The target is the PTS ascorbate transporter subunit IIB from Agrococcus.

Target sequence: MRIVTVCGAGVGTSAILATTVRRALARLDVEAEVAASSTDDVARDAADAQLVLTTPEWFTRVRAEAGTAHVAVVDRIMDLEAVTSVLEREL

Starting binder sequence: SEEERKKYIELIEFLIEAIKELNKEIKKKGLSKEQVRKSLKEFFRDFRKQVAAEGPFSPEIAKLFEKFEKYVMKLF

All structures and binding effects here come from computation rather than measurement.

## Candidate 1

The replacement is A to G at position 18, in the binder's first helix, where alanine rests against target I16. Predicted binding is far weaker. Glycine only grazes target G12 and I16, the pose shifts, and binder L22 leaves target V11. The lost methyl group probably both filled space and steadied the helix.

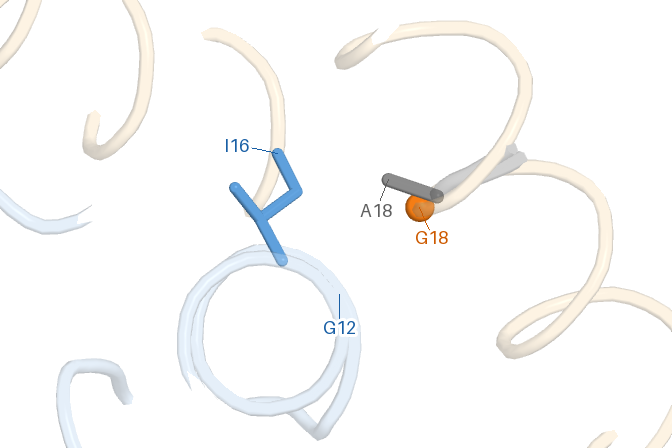
A to G at position 18 near target G12 and I16, with the old binder overlaid on the new pose (old side chain gray, new orange, target residues blue). Each close-up shows one of several predicted models, with close polar atoms joined by dashes; the text follows the consensus of the predictions, so the two can differ.

## Candidate 2

F to L at position 47 alters a second-helix residue that lies against target M78. The candidate ranks far worse. Leucine still reaches M78, but binder E42 loses its hydrogen bonds to the backbone of target G12 and T13. The larger ring may help seat this helix.

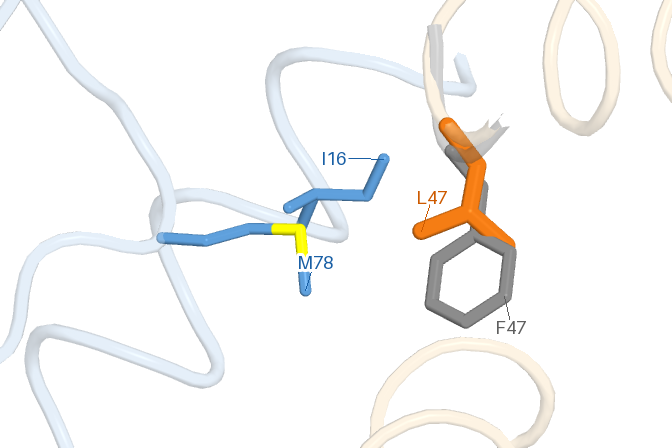
F to L at position 47, with target I16 and M78.

## Candidate 3

Binder F43 covers target G12 and I16, and the replacement is F to K at position 43. By the model, this candidate is far less likely to bind. It has no reliable placement, plausibly because a charged side chain is costly to bury on this nonpolar patch.

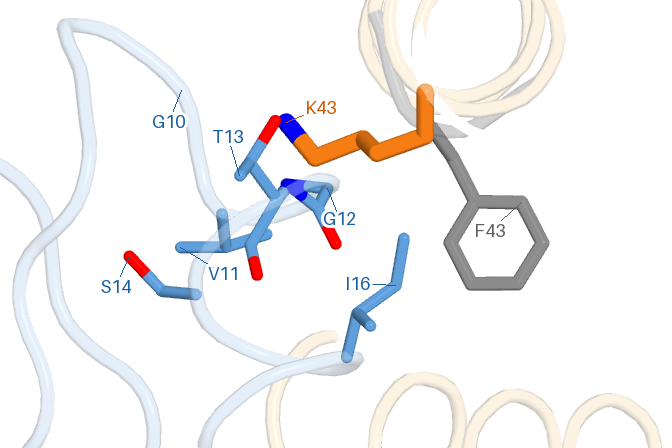
F to K at position 43, overlaid on the parent's pose, with target G12, T13 and I16.

## Candidate 4

Next is E to V at position 21. The glutamate touches target A15 and A18 and forms a salt bridge with target R22. Predicted affinity rises, and this becomes the parent. Valine keeps only the A15 contact, while binder S39 gains target V11 and binder D46 gains target I16 and I77. A compact nonpolar group seems to suit the alanine surface well enough to outweigh the lost salt bridge.

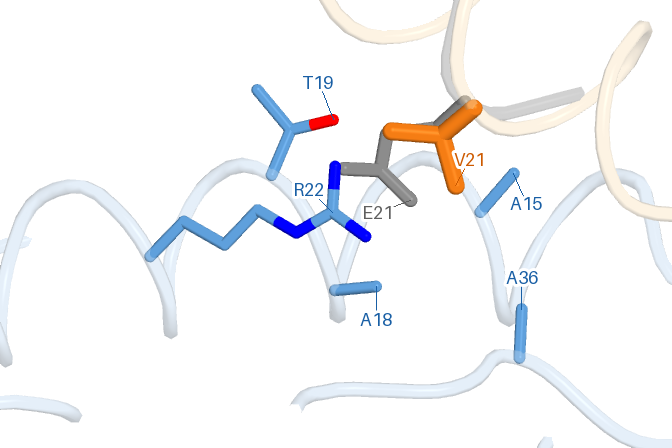
E to V at position 21, with target A15, A18 and R22.

## Candidate 5

This candidate combines F to N at position 14, F to I at position 43 and D to S at position 46. Binder F14 spans target I16, T19, R23 and M78, F43 covers target G12 and I16, and D46 hydrogen-bonds to target T13 beside I16 and I77. The set is predicted to be strongly deleterious. No dependable pose emerges. Losing both rings probably strips the nonpolar center, though the effects cannot be separated.

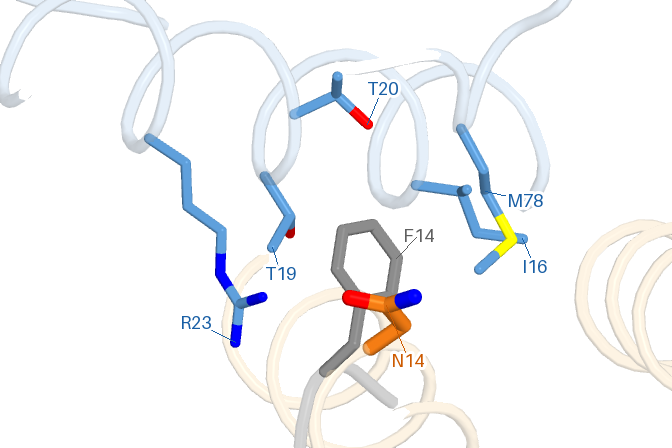
F to N at position 14, overlaid on the parent's pose, with target I16, T19, R23 and M78.

## Candidate 6

Q to G at position 50 removes a side chain that leans on target M78. The replacement is predicted to be neutral, and the parent stays. Glycine hardly reaches M78, suggesting that the glutamine contact contributes little.

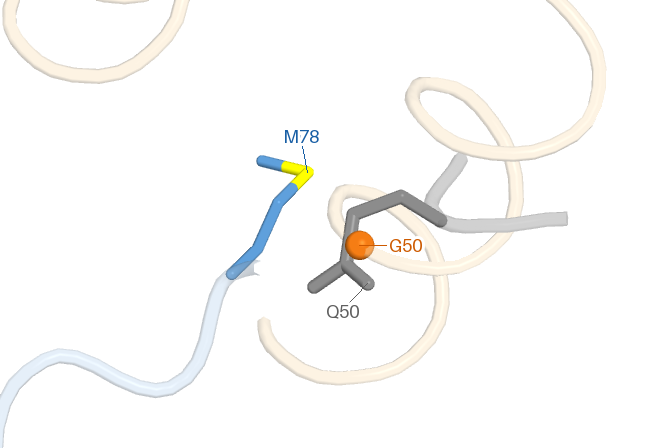
Q to G at position 50, with target M78.

## Candidate 7

Binder S39 touches target V11 and hydrogen-bonds to its backbone. With S to N at position 39, predicted binding is weaker. Asparagine bonds to the backbone of both V11 and G12, but binder D46 loses target I16 and I77, and binder K29 loses its bond to target A36. Fitting the longer side chain may cost more than the added bond returns.

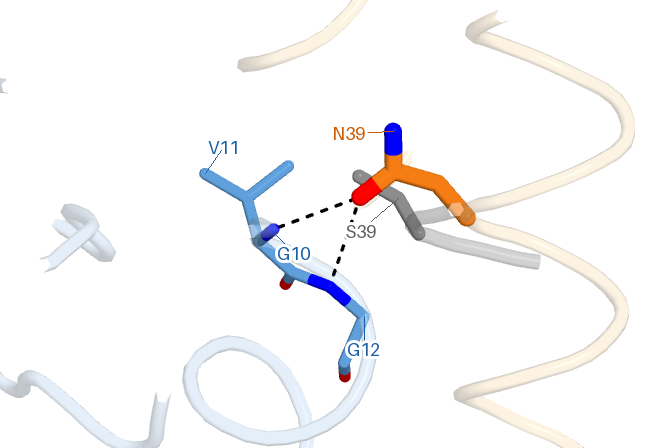
S to N at position 39, with target G10, V11 and G12.

## Candidate 8

The replacements are E to W at position 17, K to Y at position 38 and Q to R at position 50. The old residues respectively form a salt bridge with target R23, touch target A9 and touch target M78. Predicted affinity falls sharply. The model cannot place the binder with confidence, so the lost salt bridge and added bulk are only possible causes.

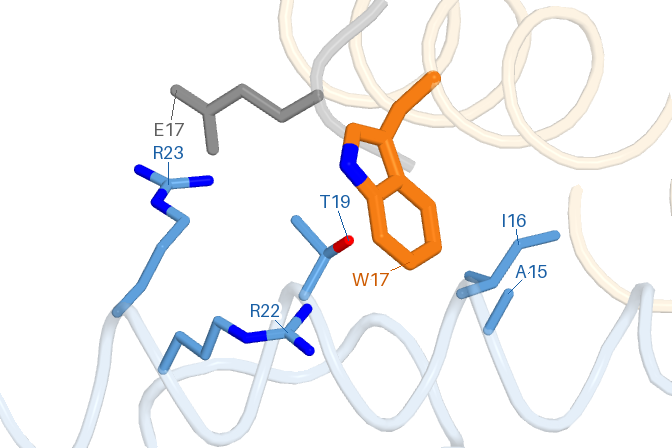
E to W at position 17, with target T19, R22 and R23.

## Candidate 9

D to N at position 46 neutralizes the aspartate that hydrogen-bonds to target T13 and touches I16 and I77. The candidate ranks worse. Asparagine keeps the hydrogen bond and the I77 contact but fits less closely against T13 and I16. A carboxylate may be the stronger partner for the threonine.

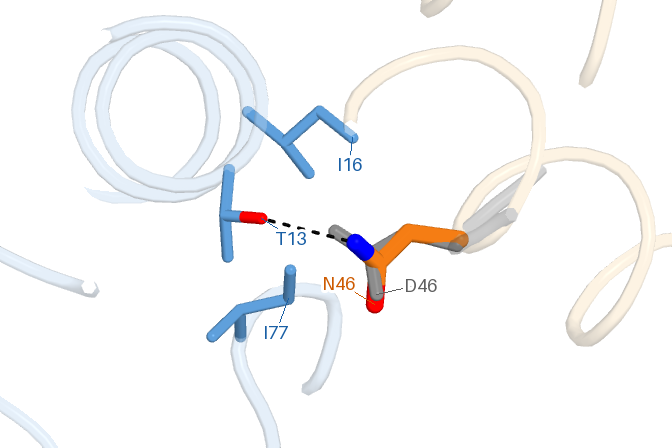
D to N at position 46, with target T13, I16 and I77.

## Candidate 10

Binder E25 lies against target A36 and hydrogen-bonds to its backbone. E to G at position 25 is predicted to be deleterious. Glycine makes no lasting contact, and binder K29 also loses its bond to A36. The site probably needs a side chain to fill it, and glycine may loosen the helix.

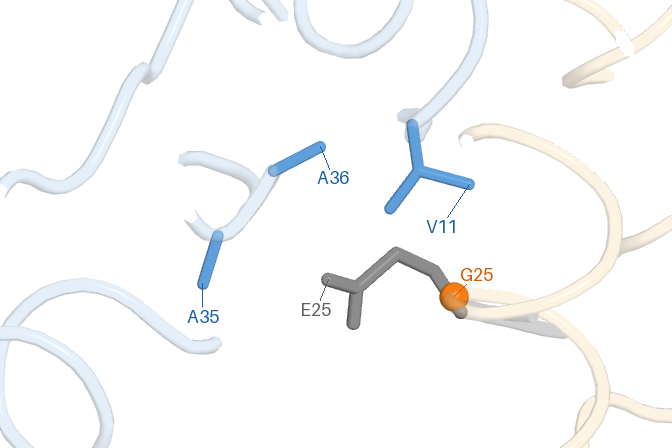
E to G at position 25, with target V11, A35 and A36.

## Candidate 11

Here the replacements are N to L at position 23, Q to K at position 35 and D to S at position 46. Binder N23 is off the interface, Q35 grazes target D40, and D46 meets target T13, I16 and I77. By the model, the candidate is less likely to bind. L23 and K35 hold no target contact, while S46 keeps its bond to T13 but loses both isoleucines. This fits a preference for aspartate without isolating it.

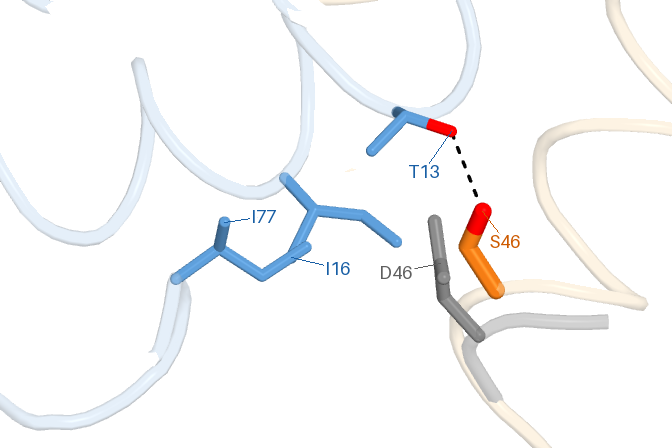
D to S at position 46, with target T13, I16 and I77.

## Candidate 12

The first helix takes F to T at position 14, A to L at position 18 and V to N at position 21. The old side chains together cover target A15, I16, T19, R23 and M78. Predicted binding is much weaker. No trustworthy pose results. Ring loss, crowding at 18 and polarity at 21 could each contribute.

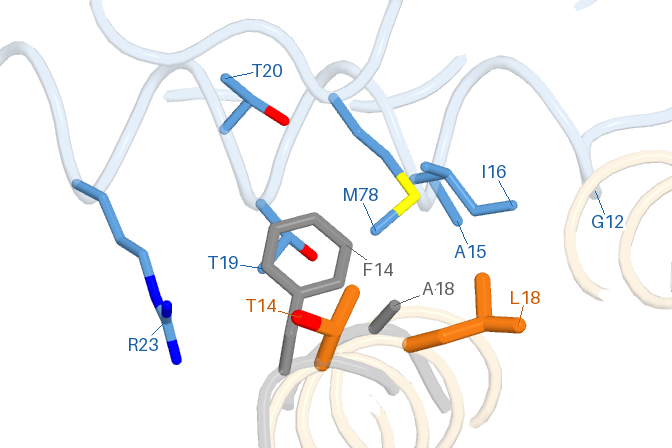
F to T at position 14 and A to L at position 18, overlaid on the parent's pose, with target I16, T19, R23 and M78.

## Candidate 13

F to L at position 14 changes only the ring spanning target I16, T19, R23 and M78. Predicted affinity falls steeply. Leucine retains just M78, the pose moves, and binder E25 leaves target A36. Nonpolar character alone seems insufficient, and the ring's breadth probably matters.

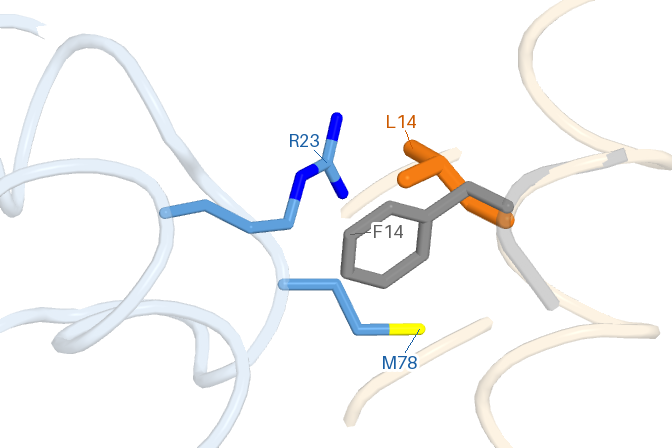
F to L at position 14, with the old binder overlaid on the new pose, near target R23 and M78.

## Candidate 14

This candidate carries E to T at position 17, A to V at position 18 and L to F at position 22. Binder E17 pairs with target R23, A18 touches target I16 and T19, and L22 touches target V11. It ranks far worse. Its placement is uncertain. Larger residues at 18 and 22 may hold the helix off the target, but the salt bridge partner is also gone.

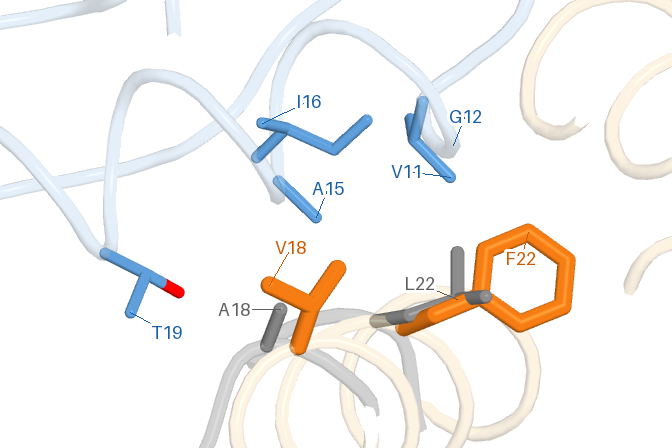
A to V at position 18 and L to F at position 22, with target V11, A15, I16 and T19.

## Candidate 15

E to R at position 17 reverses the charge that pairs with target R23. Predicted binding is weaker. Arginine merely brushes target T19, and the salt bridge disappears. An acid here likely helps by complementing the target's positive charge.

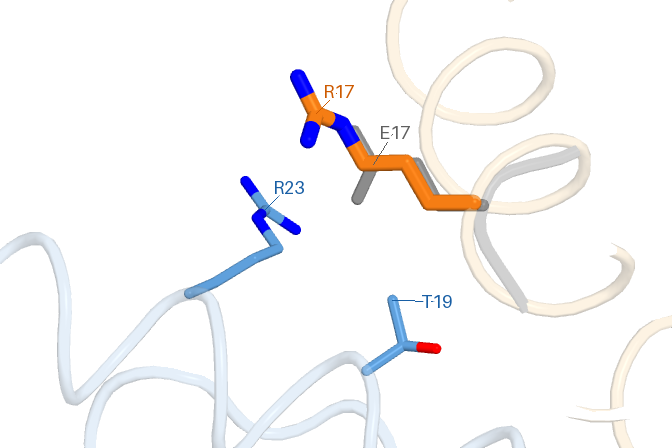
E to R at position 17, with target T19 and R23.

## Candidate 16

The replacements are L to H at position 22, K to E at position 28 and Q to G at position 35. Binder L22 touches target V11, K28 sits near the like-charged target R2, and Q35 grazes target D40. The combination is predicted to be strongly deleterious. Histidine still meets V11, E28 and G35 make no lasting contact, and binder K29 trades its salt bridge with target D45 for one with D41. A polar ring may suit V11 poorly, though no single replacement can be blamed.

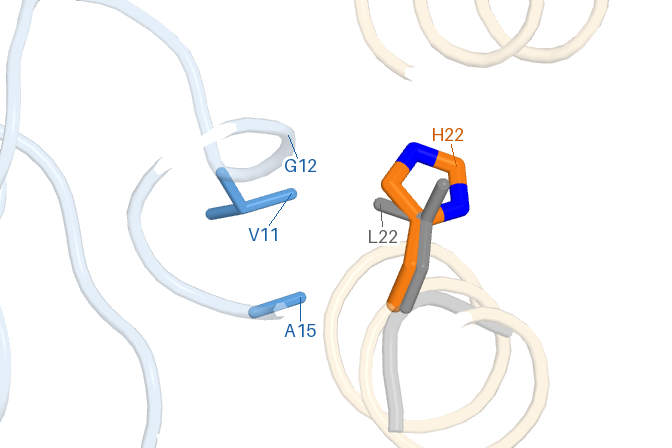
L to H at position 22, with target V11, G12 and A15.

## Candidate 17

E to V at position 25 comes with S to N at position 39 and Q to G at position 50. Binder E25 bonds to the backbone of target A36, S39 bonds to that of target V11, and Q50 touches target M78. Predicted affinity rises, and this becomes the parent.

Valine contacts both V11 and A36, asparagine bonds to the V11 and G12 backbone, and glycine scarcely meets M78. Binder K28 and K29 gain salt bridges with target D45 and D41, respectively. Alone, N39 ranks worse and G50 about the same, so nonpolar contact by V25 is a plausible source of the gain. It is never tested alone, however, and the replacements may depend on each other.

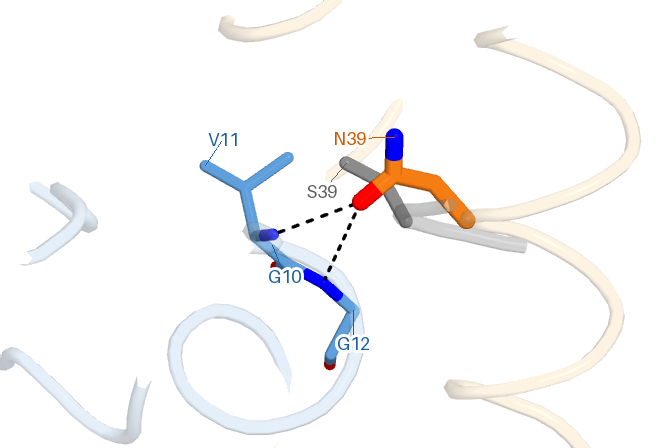
S to N at position 39, with target G10, V11 and G12.

## Candidate 18

A to Q at position 53 lengthens a second-helix residue with no persistent target contact. Predicted binding is about unchanged, and the parent stays. Glutamine just reaches target R76, while binder K28 loses its salt bridge with target D45. The position seems too peripheral to matter much.

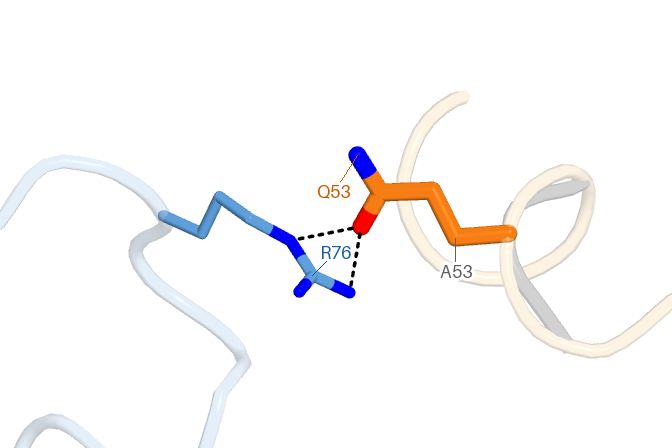
A to Q at position 53, with target R76.

## What the predictions favor

Candidate 17 is the best overall and ranks far better than the start, with a confidently predicted interface. It carries V21, V25, N39 and G50.

Final binder sequence: SEEERKKYIELIEFLIEAIKVLNKVIKKKGLSKEQVRKNLKEFFRDFRKGVAAEGPFSPEIAKLFEKFEKYVMKLF

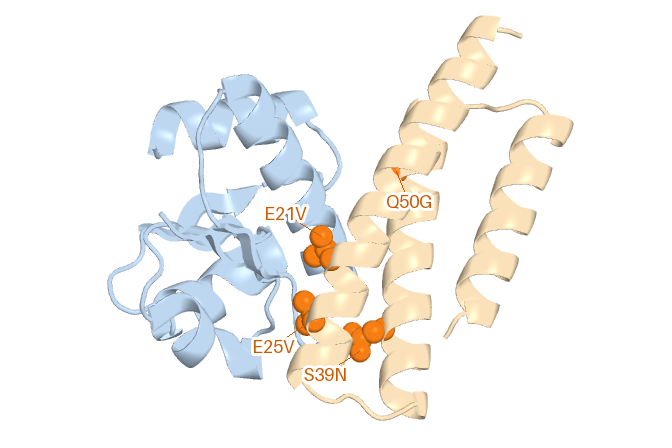
The final complex, with the target pale blue, the binder pale orange and side chains that differ from the start as orange spheres.

The predictions favor phenylalanines at binder positions 14, 43 and 47, covering the surface around target I16 and M78. Alanine suits position 18, where glycine ranks far worse, as do the combinations containing larger residues. Aliphatic side chains at 21, 22 and 25 match target A15, V11 and A36, although only V21 is shown to help by a single replacement.

Around this center, the model favors acids at binder position 17 for target R23 and at 46 for target T13. Binder E42 bonds to the backbone of target G12 and T13, and binder K28 and K29 face target D45 and D41, but none is tested alone. N39 is supported only in combination, while positions 50 and 53 tolerate the single replacements tried.

The changes to avoid, by these predictions, are shrinking the aromatic anchors, placing lysine at 43, putting glycine at 18 or 25, and removing the negative charge at 17 or 46.